The target is an EspG family protein from Amycolatopsis.

Target sequence: MLQKPVELTLQTYETLLDQHNLGDIHPTLVRGAQWYLPEERRELAATAQSELDRQGLLRRGRIDDEFLDTLRFLQRPAVEYYSWVKSEGRERTVRAAGSGREAVNVVLVDKVVYLTPTRPDTLAQDFTGLLPEAPAARTPSLNCSEADLQVLMKGEMLTGTGPSIRDAKKILQWIRSPHTFFGRLYVAIRDGGGNRKRVERPPGWMDTEHGRVVFGPDAKGWVSLMGAGPHEIVAKVVQLESQLRGR

Starting minibinder sequence: MRRPYSDNELKGLIIFAIFFGDDDEYLQATKEYADRVFDSVKENFPDLTEDEKEKIYQRLKDIFS

This is the structural model for those sequences.
């Protein structure tokens, strides 16, 4: 169980997963396929040893057993929330992974992986705190059909008038607003058989000059958009987890 | 003849294509995914000029690099 924050280069994190046969790296940490020559592999192993030593994670020249258990846990958590935080020319990824008694935050920025122990009972709150800071956008809740939104995006005419058509135009206006950070809210669980289940259509979040909005599928054939502060983000990821569990 | 899209409007087209398109998480940080999103943009917005297409594609490559 992770006891203190740990930072490792992504390259060392990959090396440790390979050395200990821990399986494929999480999608938020994927940076493409790489092959290494034997001399390069020896250099990677030496670098990984040095990084572990600097972090106080060696015991008699070997990786600390509790840290190795943390890596195993991160390969198969019971629940996880994650997002690629996109911006022009800048990116990072954030992940909060939990099981009964354990929780770990994982942040990737500038090819460095930051692991932070956290609490399983506040996992959604801790995940939300990993996103850039932004206030909720001030907007009424907006709802439109996916079909109407797609028609407007293609430049075609909608027939009629009414609240749903006005909402479609307003949602389009939000999507076209200047923005800084954006991403999706990913949620995955492991079921009783150990199978991973992920939300099929993760909602989007977007930081505009007027605050953060969350938007995406709400019911079959419908899109919603709302202003979303930290409380609304927490509520959203908890709702998605509940849906995956059939509740 | 429509007026050219502003830079923010082009970013909006990209946002729309991302959220209503393929979300394969194993491709999220790859240029291959940028190509898929670009194809969706071209299909949904056939009236884009060549200059606008180039701006969109370069922004997609920056996002999914």
């Amino acid at each position: 169980m992770l006891q203190k924050p740990v930072e490792l280069t992504l390259q060392t994190y990959e090396t440790l997963l390979d050395q200990h046969n821990l399986g494929d790296i999480h999608p938020t940490l994927v940076r493409g396929a790489q092959w290494y020559l034997p001399e390069e592999r020896r250099e990677l192993a030496a670098t990984a040893q040095s990084e572990l030593d600097r972090q106080g994670l060696l015991r008699r020249g070997r990786i600390d057993d509790e840290f190795l258990d943390t890596l195993r846990f991160l390969q198969r958590p019971a629940v996880e929330y994650y997002s690629w935080v996109k911006s022009e020319g800048r990116e990072r990824t954030v992940r909060a992974a939990g099981s009964g008694r354990e929780a770990v935050n994982v942040v990737l920025v500038d090819k460095v992986v930051y692991l932070t122990p956290t609490r399983p009972d506040t996992l959604a709150q801790d995940f939300t705190g990993l996103l850039p800071e932004a206030p909720a956008a001030r907007t009424p809740s907006l709802n439109c059909s996916e079909a109407d939104l797609q028609v407007l995006m293609k430049g075609e005419m909608l027939t009629g008038t009414g609240p749903s058509i006005r909402d479609a135009k307003k949602i389009l206006q939000w999507i076209r607003s200047p923005h800084t950070f954006f991403g999706r809210l990913y949620v995955a669980i492991r079921d009783g058989g150990g199978n991973r289940k992920r939300v099929e259509r993760p909602p989007g979040w977007m930081d505009t000059e007027h605050g953060r909005v969350v938007f995406g599928p709400d019911a079959k054939g419908w899109v919603s958009l709302m202003g979303a502060g930290p409380h609304e983000i927490v509520a959203k990821v908890v709702q998605l987890e509940s849906q995956l569990r059939g509740r | 003849m429509r007026r050219p899209y502003s830079d923010n409007e082009l970013k909006g087209l990209i946002i729309f294509a991302i959220f209503f398109g393929d979300d394969d998480e194993y491709l999220q940080a790859t240029k291959e995914y940028a190509d898929r999103v670009f194809d969706s943009v071209k299909e949904n917005f056939p009236d884009l000029t060549e200059d606008e297409k180039e701006k969109i594609y370069q922004r997609l490559k920056d996002i999914f690099s």

All structures and effects described here come from computational prediction, not from measurement.

## Mutant 1: Y26L and N44W

The starting design is the first template, and adding Y26L and N44W makes the modelled interaction much weaker. In the template, binder loop residue Y26 rests against target P27, while N44 in helix 2 grazes target K154. The mutant cannot be placed reliably, so its contacts are unknown and neither substitution can be singled out.

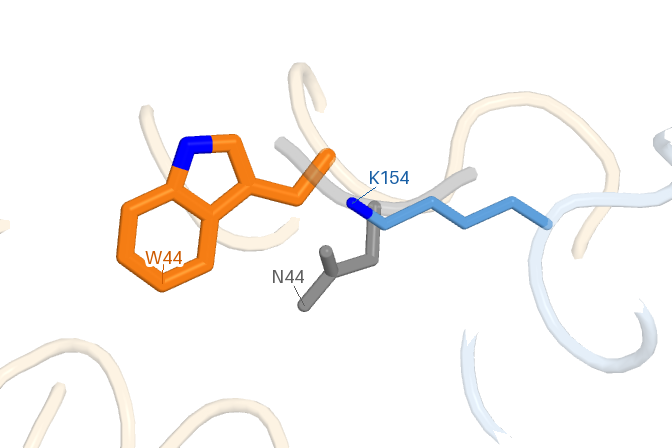
N44W overlaid on the template's pose near target K154, with the old side chain gray, the new one orange and the target blue. Each close-up shows one of several predicted models, with close polar atoms joined by dashes; the description keeps to bonds found in a majority of the models.

## Mutant 2: Y33F and F45L

Together, Y33F and F45L underperform in silico and are dropped. Binder Y33 only brushes target R184, whereas F45 lies against target M153 and K154. Leucine may cover that patch less well than an aromatic ring, but the mutant's pose is too uncertain to confirm this.

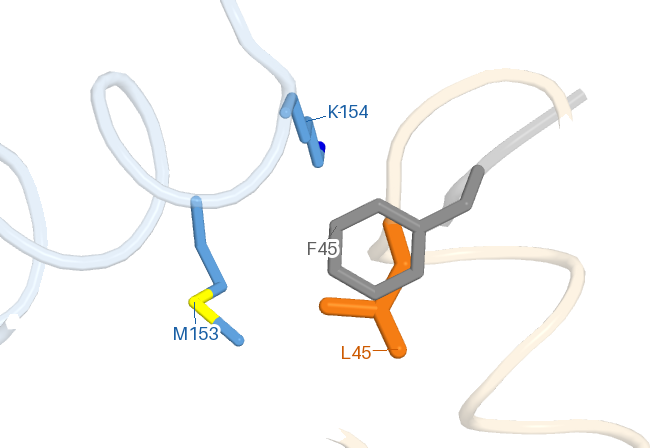
F45L beside target M153 and K154.

## Mutant 3: F20M, R59Y and I63L

With F20M, R59Y and I63L, the modelled interaction gets much stronger, and this mutant becomes the template. In helix 1, position 20 keeps target V223 and trades L149 for E146. In helix 3, position 63 keeps target F182 and trades K86 for S87, while position 59 makes no steady contact before or after. Flexible methionine or differently branched leucine may fit the surface better, but the credit belongs to the set.

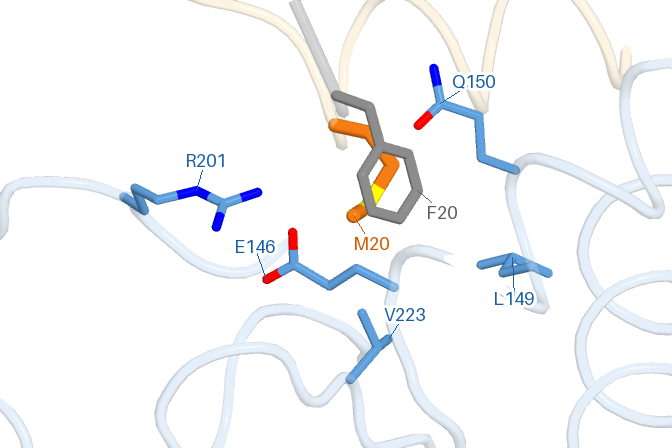
F20M among target E146, L149, Q150, R201 and V223.

## Mutant 4: E25T and L63I

Pairing E25T with the reversion L63I is predicted to be very damaging. The template's loop residue E25 forms salt bridges with target R196 and R198, hydrogen-bonds to Y82 and lies against P27 and W84. Short, neutral threonine is unlikely to replace that network. However, no dependable pose emerges, and undoing L63 may also contribute.

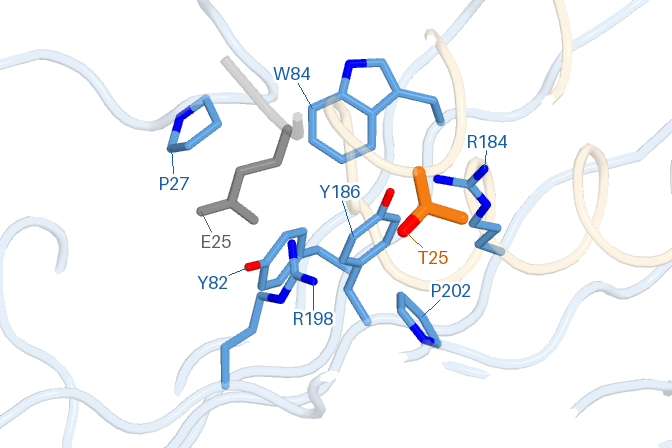
E25T overlaid on the template's pose, near target P27, Y82, W84 and R198.

## Mutant 5: I18H, F45L and S65L

The combination of I18H, F45L and S65L underperforms badly in silico. In the template, I18 in helix 1 sits against target F182 and makes a backbone hydrogen bond to R184, F45 covers target M153 and K154, and terminal S65 skims target G89. Disturbing the hydrophobic contacts of I18 and F45 is a plausible cause, though the mutant has no trustworthy pose to inspect.

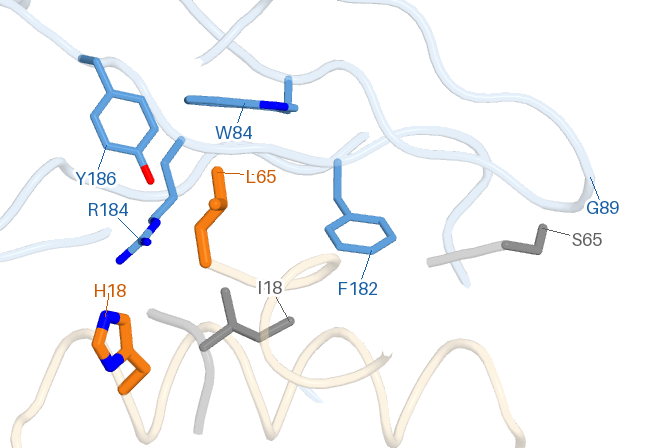
I18H and S65L with target W84, G89, F182, R184 and Y186.

## Mutant 6: I14V

On its own, I14V is predicted to be advantageous, and it joins the template. Neither side chain at this helix 1 position touches the target consistently, so direct contacts do not explain the gain. Elsewhere, target I175 passes from binder I15 to F16, binder Y59 reaches target E88, and binder Y33 loses a hydrogen bond to target R184. The smaller valine may let the binder settle differently.

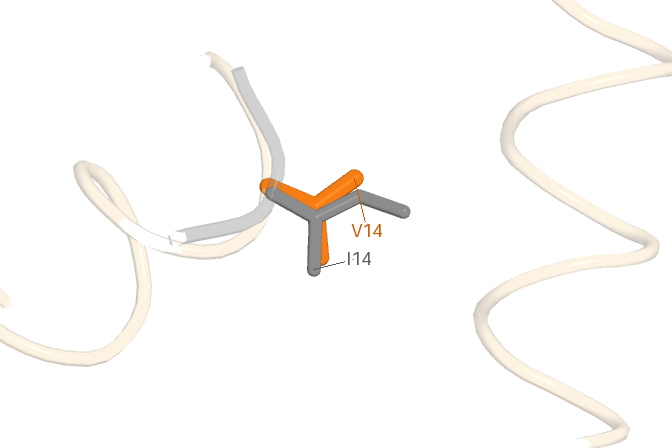
I14V, with no target residue near enough to be drawn.

## Mutant 7: A29G and K53L

A mutant carrying A29G and K53L outperforms the template in silico and replaces it. Loop position 29 has only glancing contacts, retaining target W84 and E91 but leaving V30 and R31. Position 53 in helix 3 has no lasting target contact in either form. Binder D62 gains a backbone-to-backbone hydrogen bond with target G89. Glycine might relax the loop, but its effect cannot be separated from that of K53L.

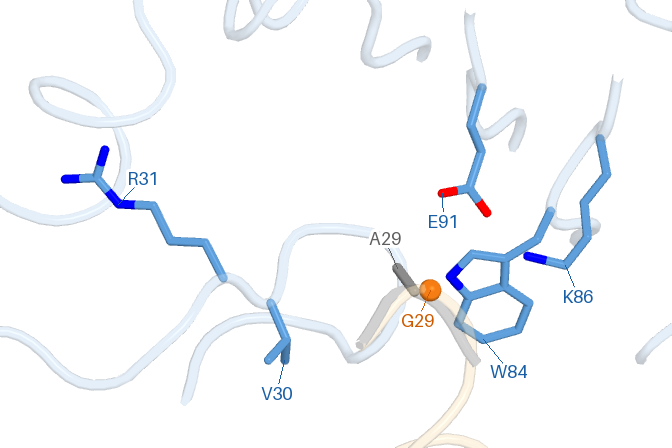
A29G near target V30, R31, W84, K86 and E91.

## Mutant 8: N8Y, Q28F and D62H

Introducing N8Y, Q28F and D62H greatly weakens the modelled interaction. Position 8 stays against target P178. At loop position 28, phenylalanine keeps target W84 but exchanges Y186 for K86, and H62 loses the backbone bond to target G89. Binder D22 and D23 also give up backbone hydrogen bonds to the target strands, suggesting a displaced loop for which new D23 contacts do not compensate.

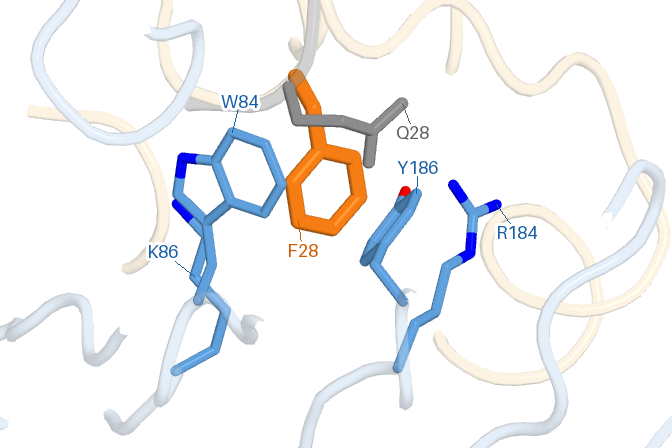
Q28F with target W84, K86, R184 and Y186.

## Mutant 9: I18K

The single substitution I18K is predicted to be very harmful. Lysine preserves the contact with target F182 and the backbone bond to R184, but brings a positive charge close to target K86. Repulsion is a likely contributor, and binder D22 and D23 again lose backbone bonds. A preference for a nonpolar side chain here would also fit the mutant containing I18H.

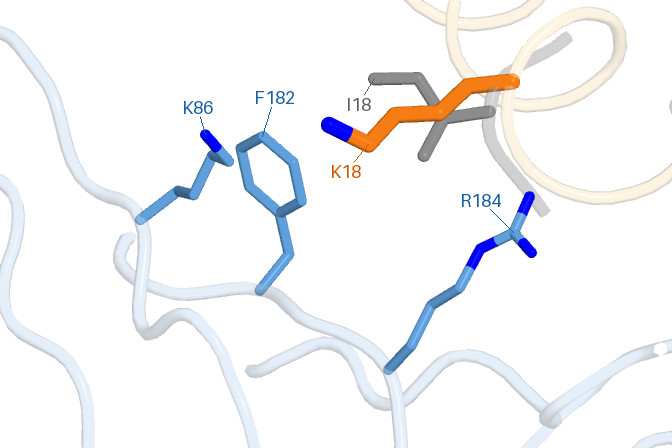
I18K beside target K86, F182 and R184.

## Mutant 10: Q28V and G29K

Q28V plus G29K leaves the modelled interaction far weaker. V28 keeps target W84 but no longer reaches Y186, while K29 leans on target W84 and forms a salt bridge with E91. Binder D22 and D23 lose backbone bonds to target R184 and Y186, respectively. The loop's shape may therefore matter more than an added charge pair.

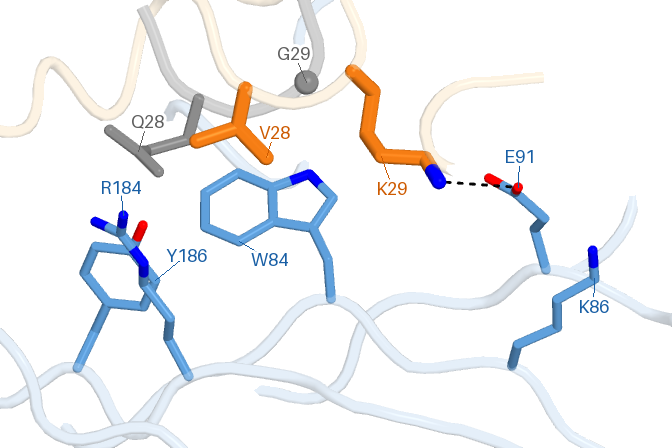
Q28V and G29K near target W84, E91 and Y186.

## Mutant 11: E9Q and E25V

In silico, E9Q with E25V underperforms by a wide margin. Q9 in helix 1 still touches target R176, but the salt bridge is gone. V25 contacts only target Y186, giving up P27, Y82, W84 and the salt bridge to R196. Each substitution removes an acid from beside a target arginine, so either could be costly, though the result echoes the mutant containing E25T.

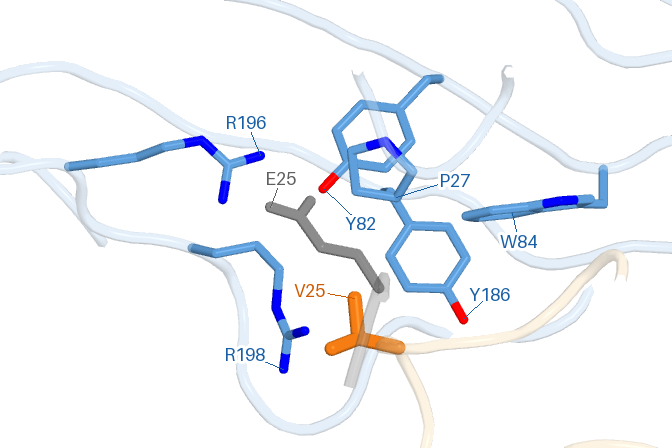
E25V among target P27, Y82, W84, Y186, R196 and R198.

## Mutant 12: F19L and D62A

Together, F19L and D62A are predicted to be helpful, and both enter the template. L19 stays in the site lined by target F182, R184, G204 and M206, losing F215 but adding G183 and a backbone hydrogen bond to R184. A62 keeps the backbone bond to target G89 while removing a negative charge beside target E88. Better seating of helix 1, relief of repulsion, or both could account for the gain.

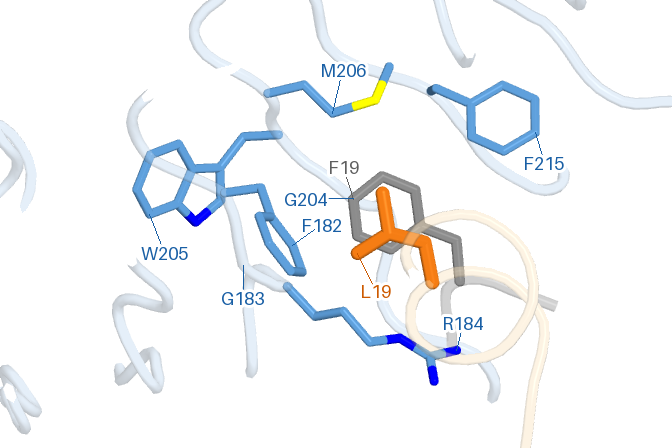
F19L with target F182, G183, R184, G204, M206 and F215.

## Mutant 13: D23G and E25W

The modelled interaction becomes much weaker with D23G and E25W. G23 retains backbone bonds to target Y186 and R198, but loses the salt bridge to R198 and the contacts with R201 and P202. W25 finds no steady partner in place of glutamate's network. Although binder D24 now pairs with target R198, this basic patch appears to favor the original acids.

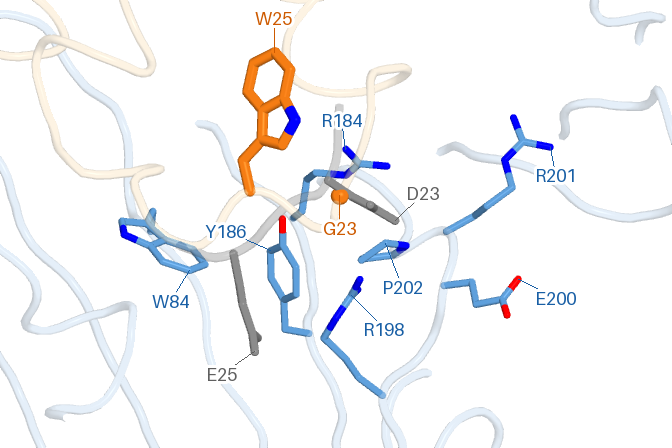
D23G and E25W near target W84, Y186, R198, R201 and P202.

## Mutant 14: F45Y and A62S

F45Y and A62S are predicted to be tolerated, with essentially no change, so the template stays. Y45 covers target M153 and K154 as phenylalanine does, and S62 keeps alanine's contact with target E88 and backbone bond to G89. Each adds a hydroxyl that seems neither to obstruct nor to help.

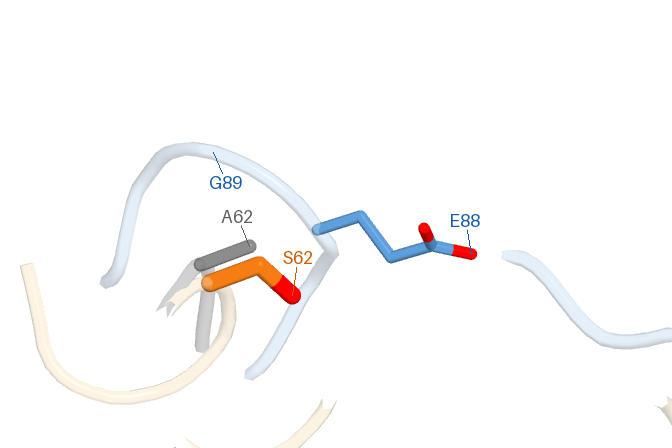
A62S beside target E88 and G89.

## Mutant 15: L13M, Q28F and G29L

Combining L13M, Q28F and G29L is predicted to be highly damaging. M13 in helix 1 meets target M153 more fully than leucine does, but F28 loses target Y186 and the backbone bond to K86. L29, like glycine, only skims the surface, and binder K11 loses its salt bridge with target E88. Every mutant that replaces Q28 loses its Y186 contact and fares poorly, although none changes Q28 alone.

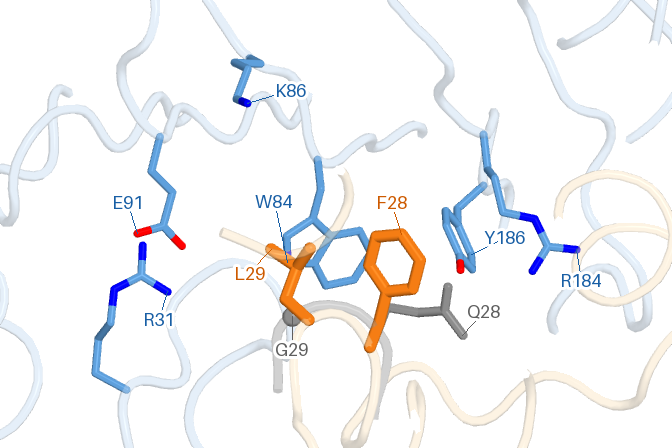
Q28F and G29L with target W84, K86, E91 and Y186.

## Mutant 16: L13Y, F45Y and Y59F

The modelled interaction is about as strong with L13Y, F45Y and Y59F as without them, and they are not kept. Y13 turns a light touch on target M153 into fuller contact and a hydrogen bond to its backbone. Y45 keeps the same partners, and F59 adds target H179 alongside E88. Extra contacts evidently need not improve a prediction.

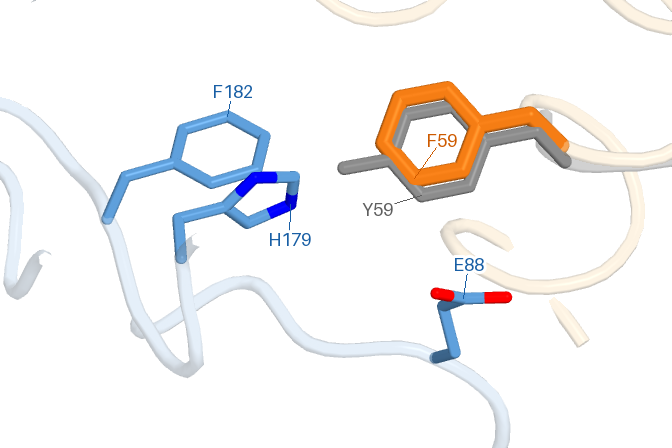
Y59F near target E88, H179 and F182.

## Mutant 17: D22L and A62Q

With D22L and A62Q, the design underperforms severely in silico. Loop residue D22 lightly touches target R184, whereas L22 has no stable contact. Q62 stays against target E88 but loses the backbone bond to G89, and binder D23 loses its backbone bond to target Y186. Either a disturbed loop or the longer side chain at 62 could be responsible.

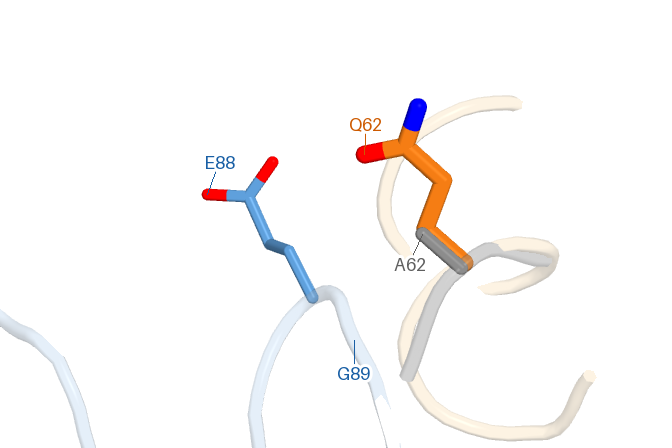
A62Q beside target E88 and G89.

## The resulting design

The best design is mutant 12, whose modelled interaction is much stronger than that of the start. It carries I14V, F19L, F20M, A29G, K53L, R59Y, D62A and I63L.

Final sequence: MRRPYSDNELKGLVIFAILMGDDDEYLQGTKEYADRVFDSVKENFPDLTEDELEKIYQYLKALFS

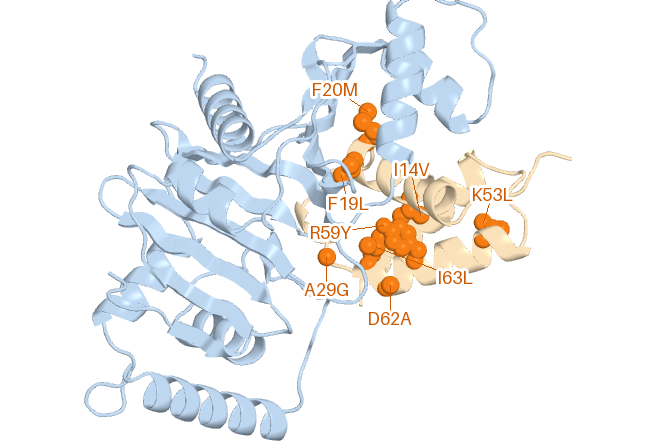
The final complex, with the target pale blue, the binder pale orange and side chains that differ from the start as orange spheres.

## What the target favors

The predictions favor a nonpolar face on binder helix 1. I15, I18 and L19 gather around target F182, while binder F16 and M20 both reach target F215. At the edges, binder K11 pairs with target E88, an aromatic residue at 45 covers target M153 and K154, and binder L63 and F64 lie against target K86.

In the loop after helix 1, the predictions favor acidic D23 and E25 facing target R198 and R196, and glutamine at 28 against target W84 and Y186. They also favor valine at 14, glycine at 29, and a small neutral residue such as alanine or serine at 62, where the backbone bonds to target G89.

The predictions argue against a positive charge at 18, loss of the loop's acids, replacement of Q28, and bulk at 29 or 62. Only I14V and I18K are tested alone, so the other preferences are inferences from combined substitutions and modelled contacts.